# Substitutions in a minibinder against a Moraxella DUF6881 protein

A lone arginine stands among the acidic and aromatic side chains of this site on a DUF6881 domain-containing protein from Moraxella. An 89-residue minibinder was varied against it, each round starting from the best design so far. All structures and outcomes came from computation, and none was confirmed by experiment.

Target: MRYIKTEWLHDDDDEFPSLYYSSFDDKGDEVQRIEVFTSGKILYADHTNQEGIDETWLYNTTIDDVLGCDDDNDEFINTEISQSEFDKLWQNPNNPKFKP

Starting binder: GIAYVVKADKRGKVYGIRVFLDNGTVVSETFKVDKDSVTLTATVNGVTVTITAERNDDKEVLEITVTVNGVEETFEMDMKKPTLIVRVN

A model of the two together, with the target as the first chain:
């Protein structure tokens, strides 16, 4: 498992996350996702069903997609983080996907 | 009514679309548009949904056509702002 924090530098507050946190399995496939918005909204996704209109989901994004991302109009800053750092965010009482 | 939600993971240029049908059925697909267009078809609970996404780089939009049981709707989504929610009565 590898864990990537992605900062997305944009000036749009309400429609896009400013932070992604993702976990990837040994094949490089995303298995958990946290999206943090400037408004303070936090969305979570994993392989369990999530079908709400204002929810996020797993997009079949790979770790190579994330680490190789380049967009002429957007700036992304990737940092590899520890499992402990990711779990502090994932293991949150407000995360409907976390079942302690 | 029918609701259409299109979002993207900009990190991978991966798009997701969900179509929320009147009967409570949700059709969900993900795709990359690394060619000029992509077409996806799914059948869920006897409802066939066809989704075509066509890239228009000159306008910087994704042109999305969704067909549900022969009824067609077309949207333009700004590729710089890859979140679109459309509700049809």
């Amino acid at each position: 498992m590898r864990y990537i924090k992605t900062e997305w530098l944009h000036d749009d507050d309400d429609e896009f996350p400013s932070l992604y946190y993702s976990s990837f399995d040994d094949k490089g496939d995303e298995v958990q996702r946290i999206e943090v918005f400037t408004s303070g909204k936090i969305l979570y996704a994993d392989h369990t069903n999530q079908e709400g209109i204002d929810e996020t989901w797993l997009y079949n994004t790979t770790i190579d997609d994330v680490l190789g991302c380049d967009d002429d109009n957007d700036e992304f800053i990737n940092t590899e983080i520890s499992q402990s750092e990711f779990d502090k965010l994932w293991q949150n009482p407000n995360n409907p996907k976390f079942k302690p | 009514g029918i609701a259409y939600v299109v979002k993207a993971d900009k990190r991978g240029k991966v798009y997701g679309i969900r179509v929320f049908l009147d009967n409570g059925t949700v059709v969900s697909e993900t795709f990359k548009v690394d060619k000029d267009s992509v077409t996806l078809t799914a059948t869920v609970n006897g409802v066939t949904v066809t989704i075509t996404a066509e890239r228009n780089d000159d306008k910087e939009v994704l042109e999305i056509t969704v067909t549900v049981n022969g009824v067609e709707e077309t949207f333009e989504m700004d590729m710089k702002k890859p979140t679109l929610i459309v509700r049809v009565n």

## The first two strands

In round 1, Asp9Glu on the binder's first strand left the predicted hold on the target looser. The longer acid kept the salt bridge to target Arg33 but traded a hydrogen bond to Thr61 for one to Tyr59. The pose shifted, and binder Arg11 lost its packing against target Thr6 and Phe76, which may explain the cost.

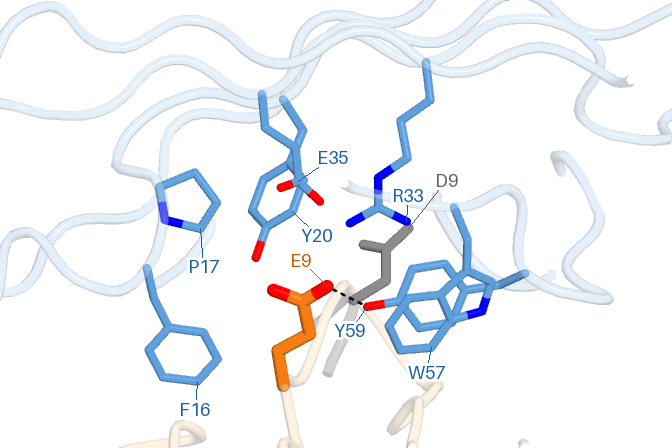
Asp9Glu near target Arg33, Glu35 and Tyr59, with the old side chain gray, the new one orange and target residues blue. Dashes in these pictures mark polar contacts in a single prediction; the text counts only contacts that most of the models share.

In round 2, Gly16Val on the second strand greatly weakened predicted binding. The glycine had lain just within reach of target Trp57 and Tyr59, and the variant had no reliable pose. A branched side chain may have crowded these rings.

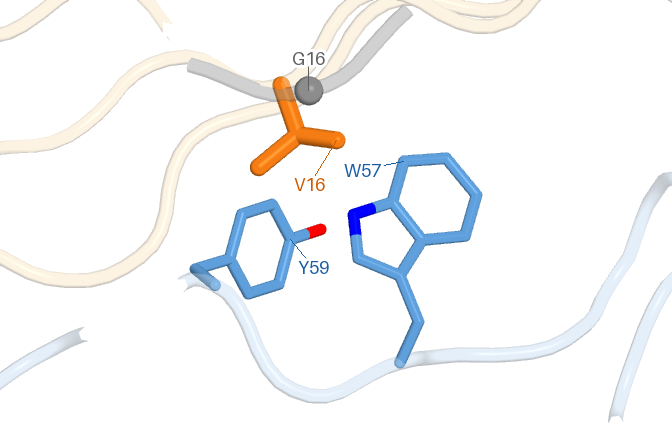
Gly16Val, laid onto the earlier pose beside target Trp57 and Tyr59.

As a result of Gly12Thr and Arg18Val in round 3, predicted affinity was gained, and both were carried forward. In the loop between the strands, Thr12 packed against target Asp65 and Val66, where glycine had offered almost nothing. On the second strand, Val18 gave up the arginine's contacts with the target's Gln50 backbone and Trp57, and settled against Glu51 and Gly52. Binder Ser28 also gained a hydrogen bond to target Glu51. A closer fit at either position could account for the gain.

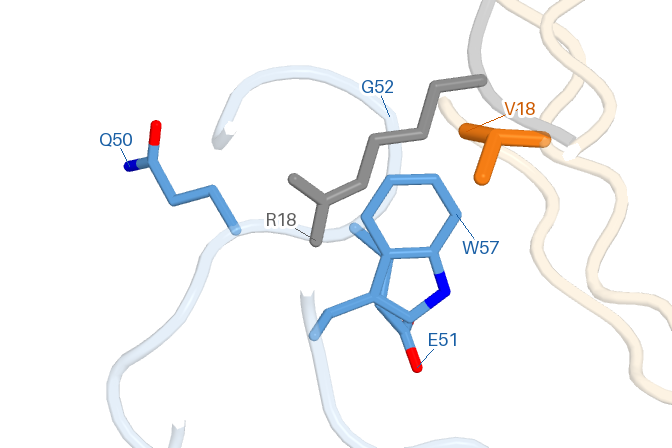
Arg18Val with target Gln50, Glu51, Gly52 and Trp57.

## The charged contacts

In round 4, Asp9Thr, Arg11Phe and Lys13Pro made the modelled hold far looser, with no dependable pose. Together they removed the salt bridges from Asp9 to target Arg33 and from the loop residue Arg11 to target Glu30. Lys13 had no steady contact, but proline could have distorted the second strand.

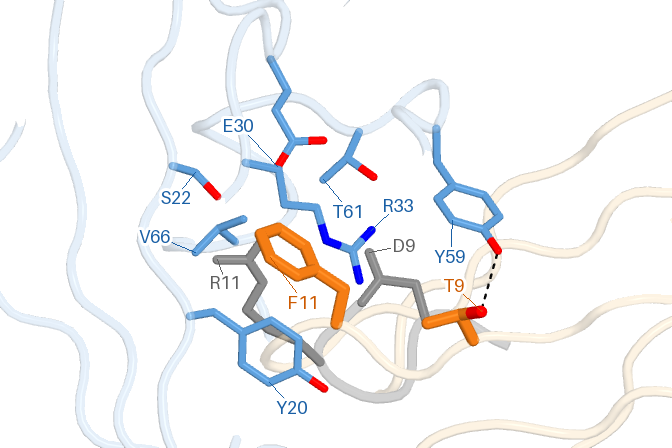
Arg11Phe and Asp9Thr near target Tyr20, Glu30, Arg33 and Tyr59.

In round 5, Met77Lys and Lys81Arg sharply weakened predicted binding, and no convincing complex emerged. Lys81, in the binder's last loop, had formed a salt bridge with target Glu15, which arginine could in principle preserve. Met77, on the seventh strand, had no steady target contact, so any harm there was probably indirect.

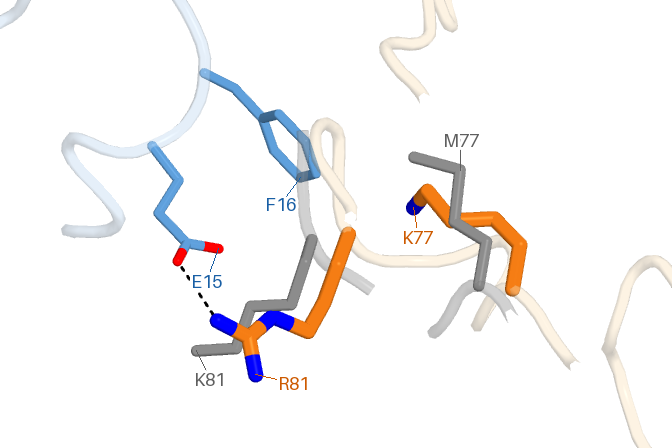
Lys81Arg and Met77Lys, with target Glu15 and Phe16.

With Asp9Glu and Lys81Arg in round 6, predicted affinity was neither gained nor lost, and the pair was not kept. Both preserved their salt bridges, to target Arg33 and Glu15 respectively. This pointed to Met77Lys as the likelier problem in round 5, and suggested that the cost of Glu9 depended on its surroundings.

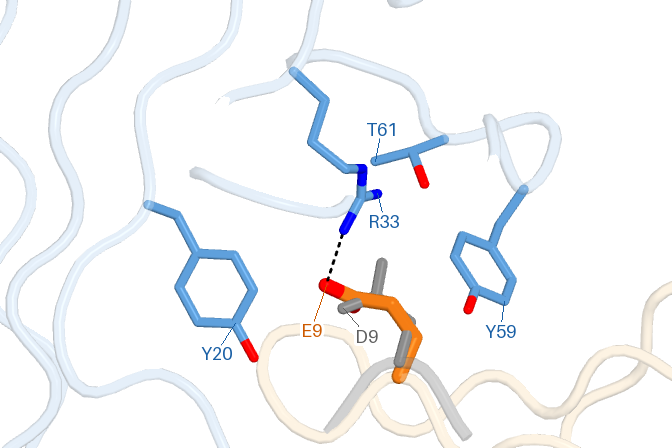
Asp9Glu with target Tyr20, Arg33, Tyr59 and Thr61.

## The target's Glu51 to Tyr59 stretch

In round 7, Lys13Pro, Val18Ile and Phe20Val, all on the second strand, left the computed hold much looser, without a reliable pose. Val18 had packed against target Glu51 and Gly52, and Phe20 against Gly52 and Ile53. Losing the ring, enlarging its neighbour or straining the backbone with proline could each have contributed.

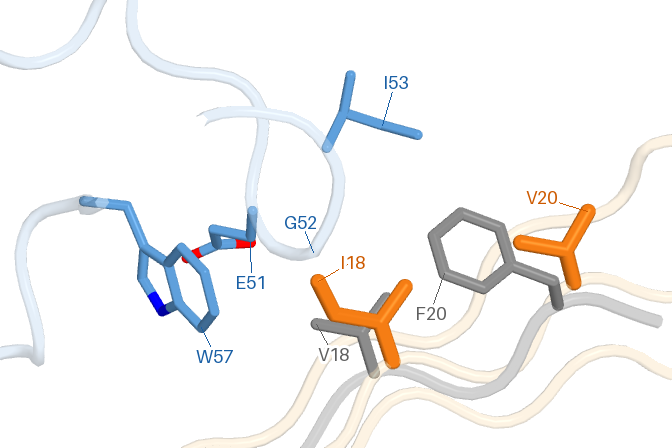
Val18Ile and Phe20Val, laid onto the earlier pose near target Glu51, Gly52 and Ile53.

In round 8, Lys7Trp, Lys80Met and Pro82Leu greatly weakened predicted binding. On the first strand, Trp7 still packed against target Trp57 and Tyr59 and hydrogen-bonded to Glu51, but lost Thr56. In the last loop, Leu82 kept target Phe16 but lost Glu15, while position 80 still only grazed Phe16. Binder Thr30 lost its contacts with target Tyr59 and Asn60, suggesting that added bulk disturbed the wider fit.

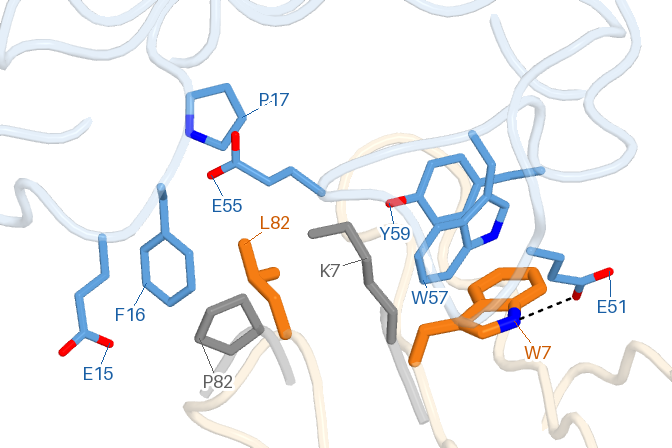
Lys7Trp and Pro82Leu with target Glu15, Phe16, Glu51, Trp57 and Tyr59.

## The pocket around target Tyr20

As a result of Arg11Phe alone in round 9, much predicted affinity was lost, along with any dependable pose. The arginine had packed against target Thr6, Tyr20 and Val66, hydrogen-bonded to Ser22 and formed a salt bridge with Glu30. Phenylalanine could supply neither polar interaction, and this substitution alone could have explained round 4.

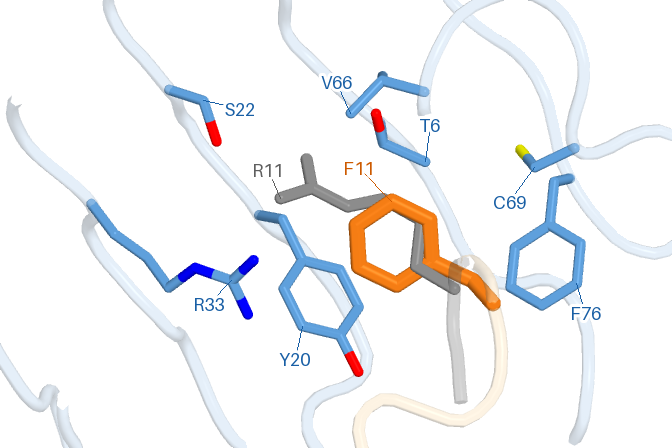
Arg11Phe among target Thr6, Tyr20, Ser22 and Val66.

In round 10, Arg11Tyr left the predicted hold far looser, again without a credible pose. A hydroxyl offered hydrogen bonding but no charge for target Glu30, and the rigid ring may have fitted the pocket poorly.

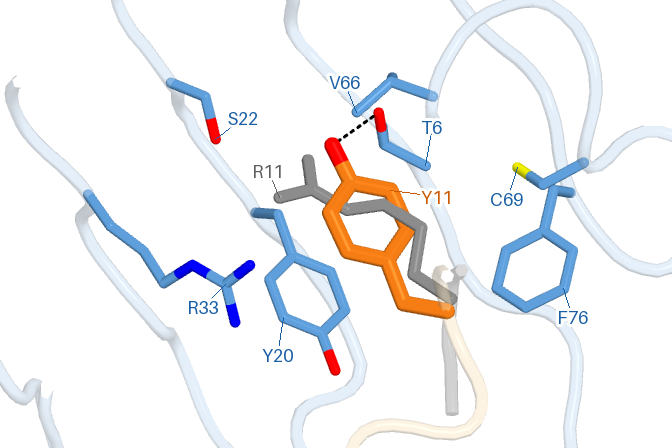
Arg11Tyr among target Thr6, Tyr20, Ser22 and Val66.

## The aromatic faces and pocket rim

In round 11, Lys7Arg, Lys10Arg and Lys81Phe weakened predicted binding. Arg7 kept the lysine's packing and added a salt bridge to target Glu35 and a hydrogen bond to Tyr59. In the first loop, Arg10 retained target Trp8 but lost Phe16. Phe81 packed against that same Phe16 at the expense of the Glu15 salt bridge. The losses apparently outweighed the additions.

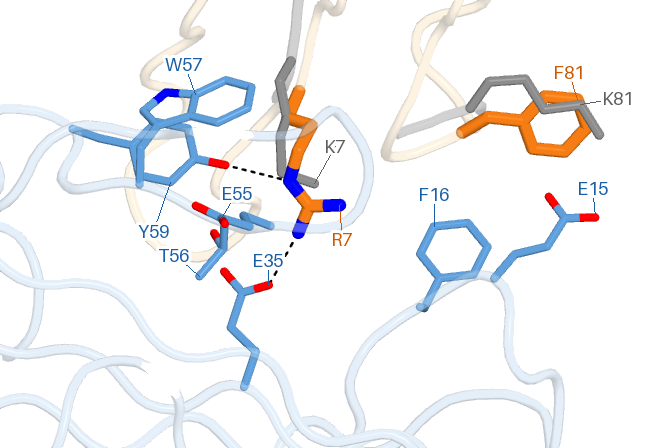
Lys7Arg and Lys81Phe with target Glu15, Phe16, Glu35, Trp57 and Tyr59.

With Val5Tyr, Val14Trp and Gly16Met on the first two strands in round 12, predicted affinity was lost. Tyr5 left target Gly52 for Ile53 and the Glu51 backbone. Trp14 packed against target Tyr59 and Asn60 and hydrogen-bonded to Asp65, while Met16 lay against Trp57 and Tyr59. However, binder Val18 and Phe20 both lost target Gly52, as though the larger side chains had propped the sheet away. Unlike valine, unbranched methionine at position 16 still allowed a pose.

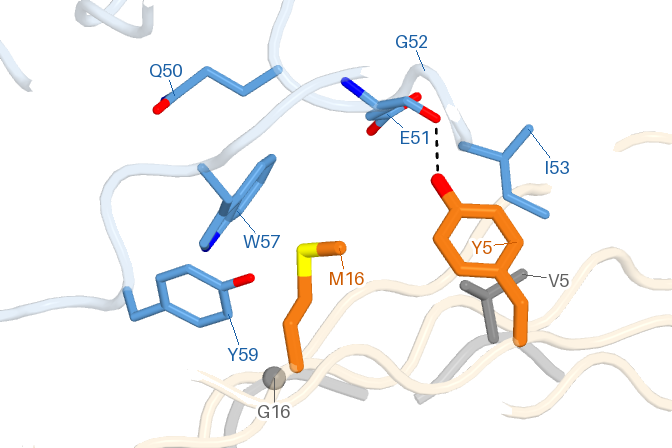
Val5Tyr and Gly16Met with target Glu51, Gly52, Ile53, Trp57 and Tyr59.

In round 13, Lys10Glu, Arg11Lys and Thr30Ser left the modelled hold about as it was, and none was retained. Lys11 preserved the interactions with target Ser22 and Glu30, consistent with a pocket suited to a flexible cation. Glu10 packed against target Trp8 and Phe16 despite its reversed charge. On the third strand, Ser30 only brushed target Tyr59 and Asn60, which threonine had engaged.

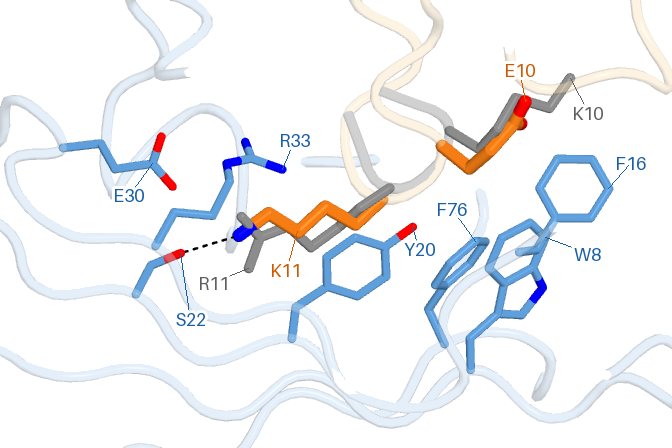
Arg11Lys and Lys10Glu with target Trp8, Phe16, Ser22 and Glu30.

In round 14, Asp9Tyr, Arg11Glu and Thr30Ile severely weakened predicted binding, leaving no reliable pose. Tyr9 removed the charge partner of target Arg33, and Ile30 the hydroxyl available to target Asn60. Glu11 placed an acid where a cation had paired with target Glu30, a plausible but unisolated cause.

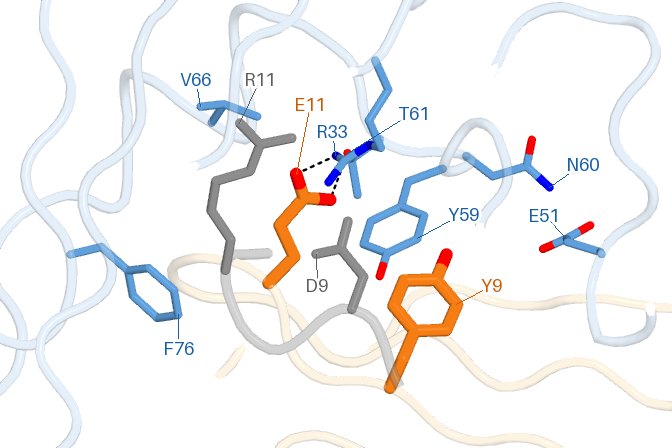
Arg11Glu and Asp9Tyr near target Arg33, Tyr59 and Val66.

## The edges at target Glu15 and Asp65

As a result of Pro82Ser in round 15, predicted affinity was gained, and the substitution was kept. Proline had only packed against target Glu15 and Phe16. Serine preserved that packing and hydrogen-bonded to the side chain and backbone of Glu15, using a hydroxyl and a backbone NH that proline lacks. These bonds apparently outweighed the loss of binder Lys81's salt bridge to Glu15.

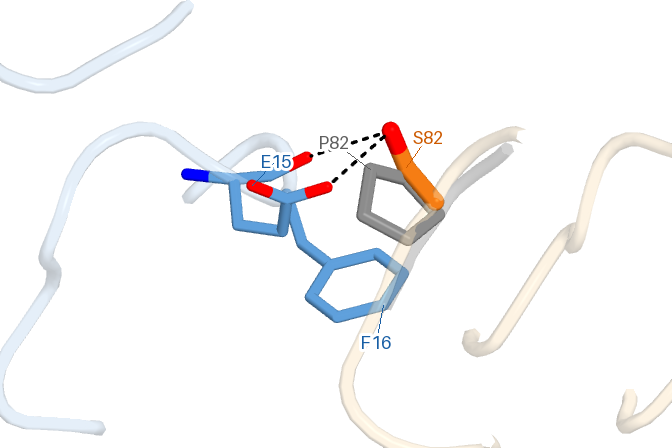
Pro82Ser with target Glu15 and Phe16.

In round 16, Val14Ile, Val33Met and Asn56Asp made the predicted hold tighter, and all were kept. Val14 had only skimmed target Tyr59, whereas the longer Ile14 packed against Thr61 and Asp65. Binder Arg11 also gained a hydrogen bond to target Thr6. Met33, in a loop, and Asp56, on the fifth strand, made no steady target contact, so Ile14 was the likeliest contributor, although it was not tested alone.

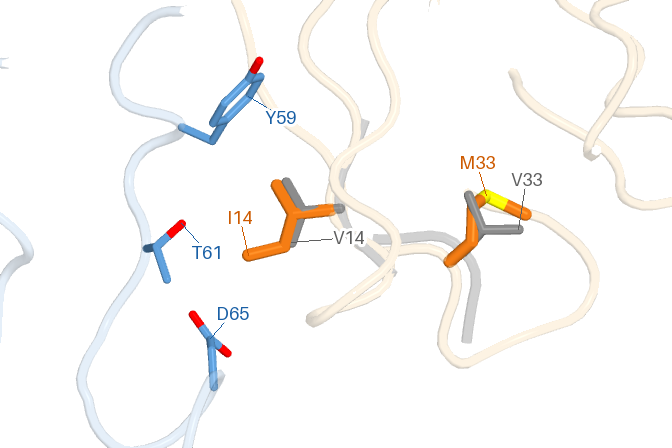
Val14Ile and Val33Met, with target Tyr59, Thr61 and Asp65.

## The interface as a whole

The best design overall carried Gly12Thr, Val14Ile, Arg18Val, Val33Met, Asn56Asp and Pro82Ser. It was predicted to bind far better than the starting binder, with a confidently modelled interface.

Final binder: GIAYVVKADKRTKIYGIVVFLDNGTVVSETFKMDKDSVTLTATVNGVTVTITAERDDDKEVLEITVTVNGVEETFEMDMKKSTLIVRVN

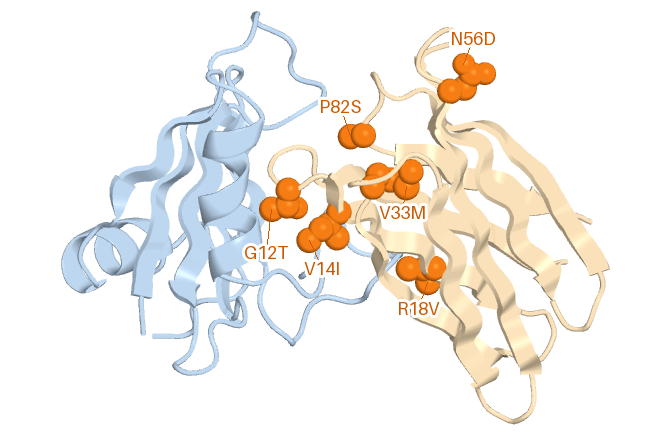
The final complex, with the target pale blue, the binder pale orange and side chains that differ from the start as orange spheres.

The predictions favored a long, flexible cation at binder position 11, reaching target Ser22 and Glu30, beside an acid at position 9 paired with target Arg33. Around these, the preferred design laid Lys7 across target Trp57 and Tyr59, Lys10 against Trp8 and Phe16, and Val5, Val18 and Phe20 over the Glu51 to Ile53 loop. Modest side chains, Thr12 and Ile14, packed against target Asp65, which also paired with binder Lys32. At position 82, the predictions favored a small hydrogen-bond donor facing target Glu15.

They disfavored aromatic rings at position 11 and valine at position 16. On the weaker evidence of combined substitutions, they also argued against an acid at position 11, proline at 13, lysine at 77 and bulky additions along the first two strands.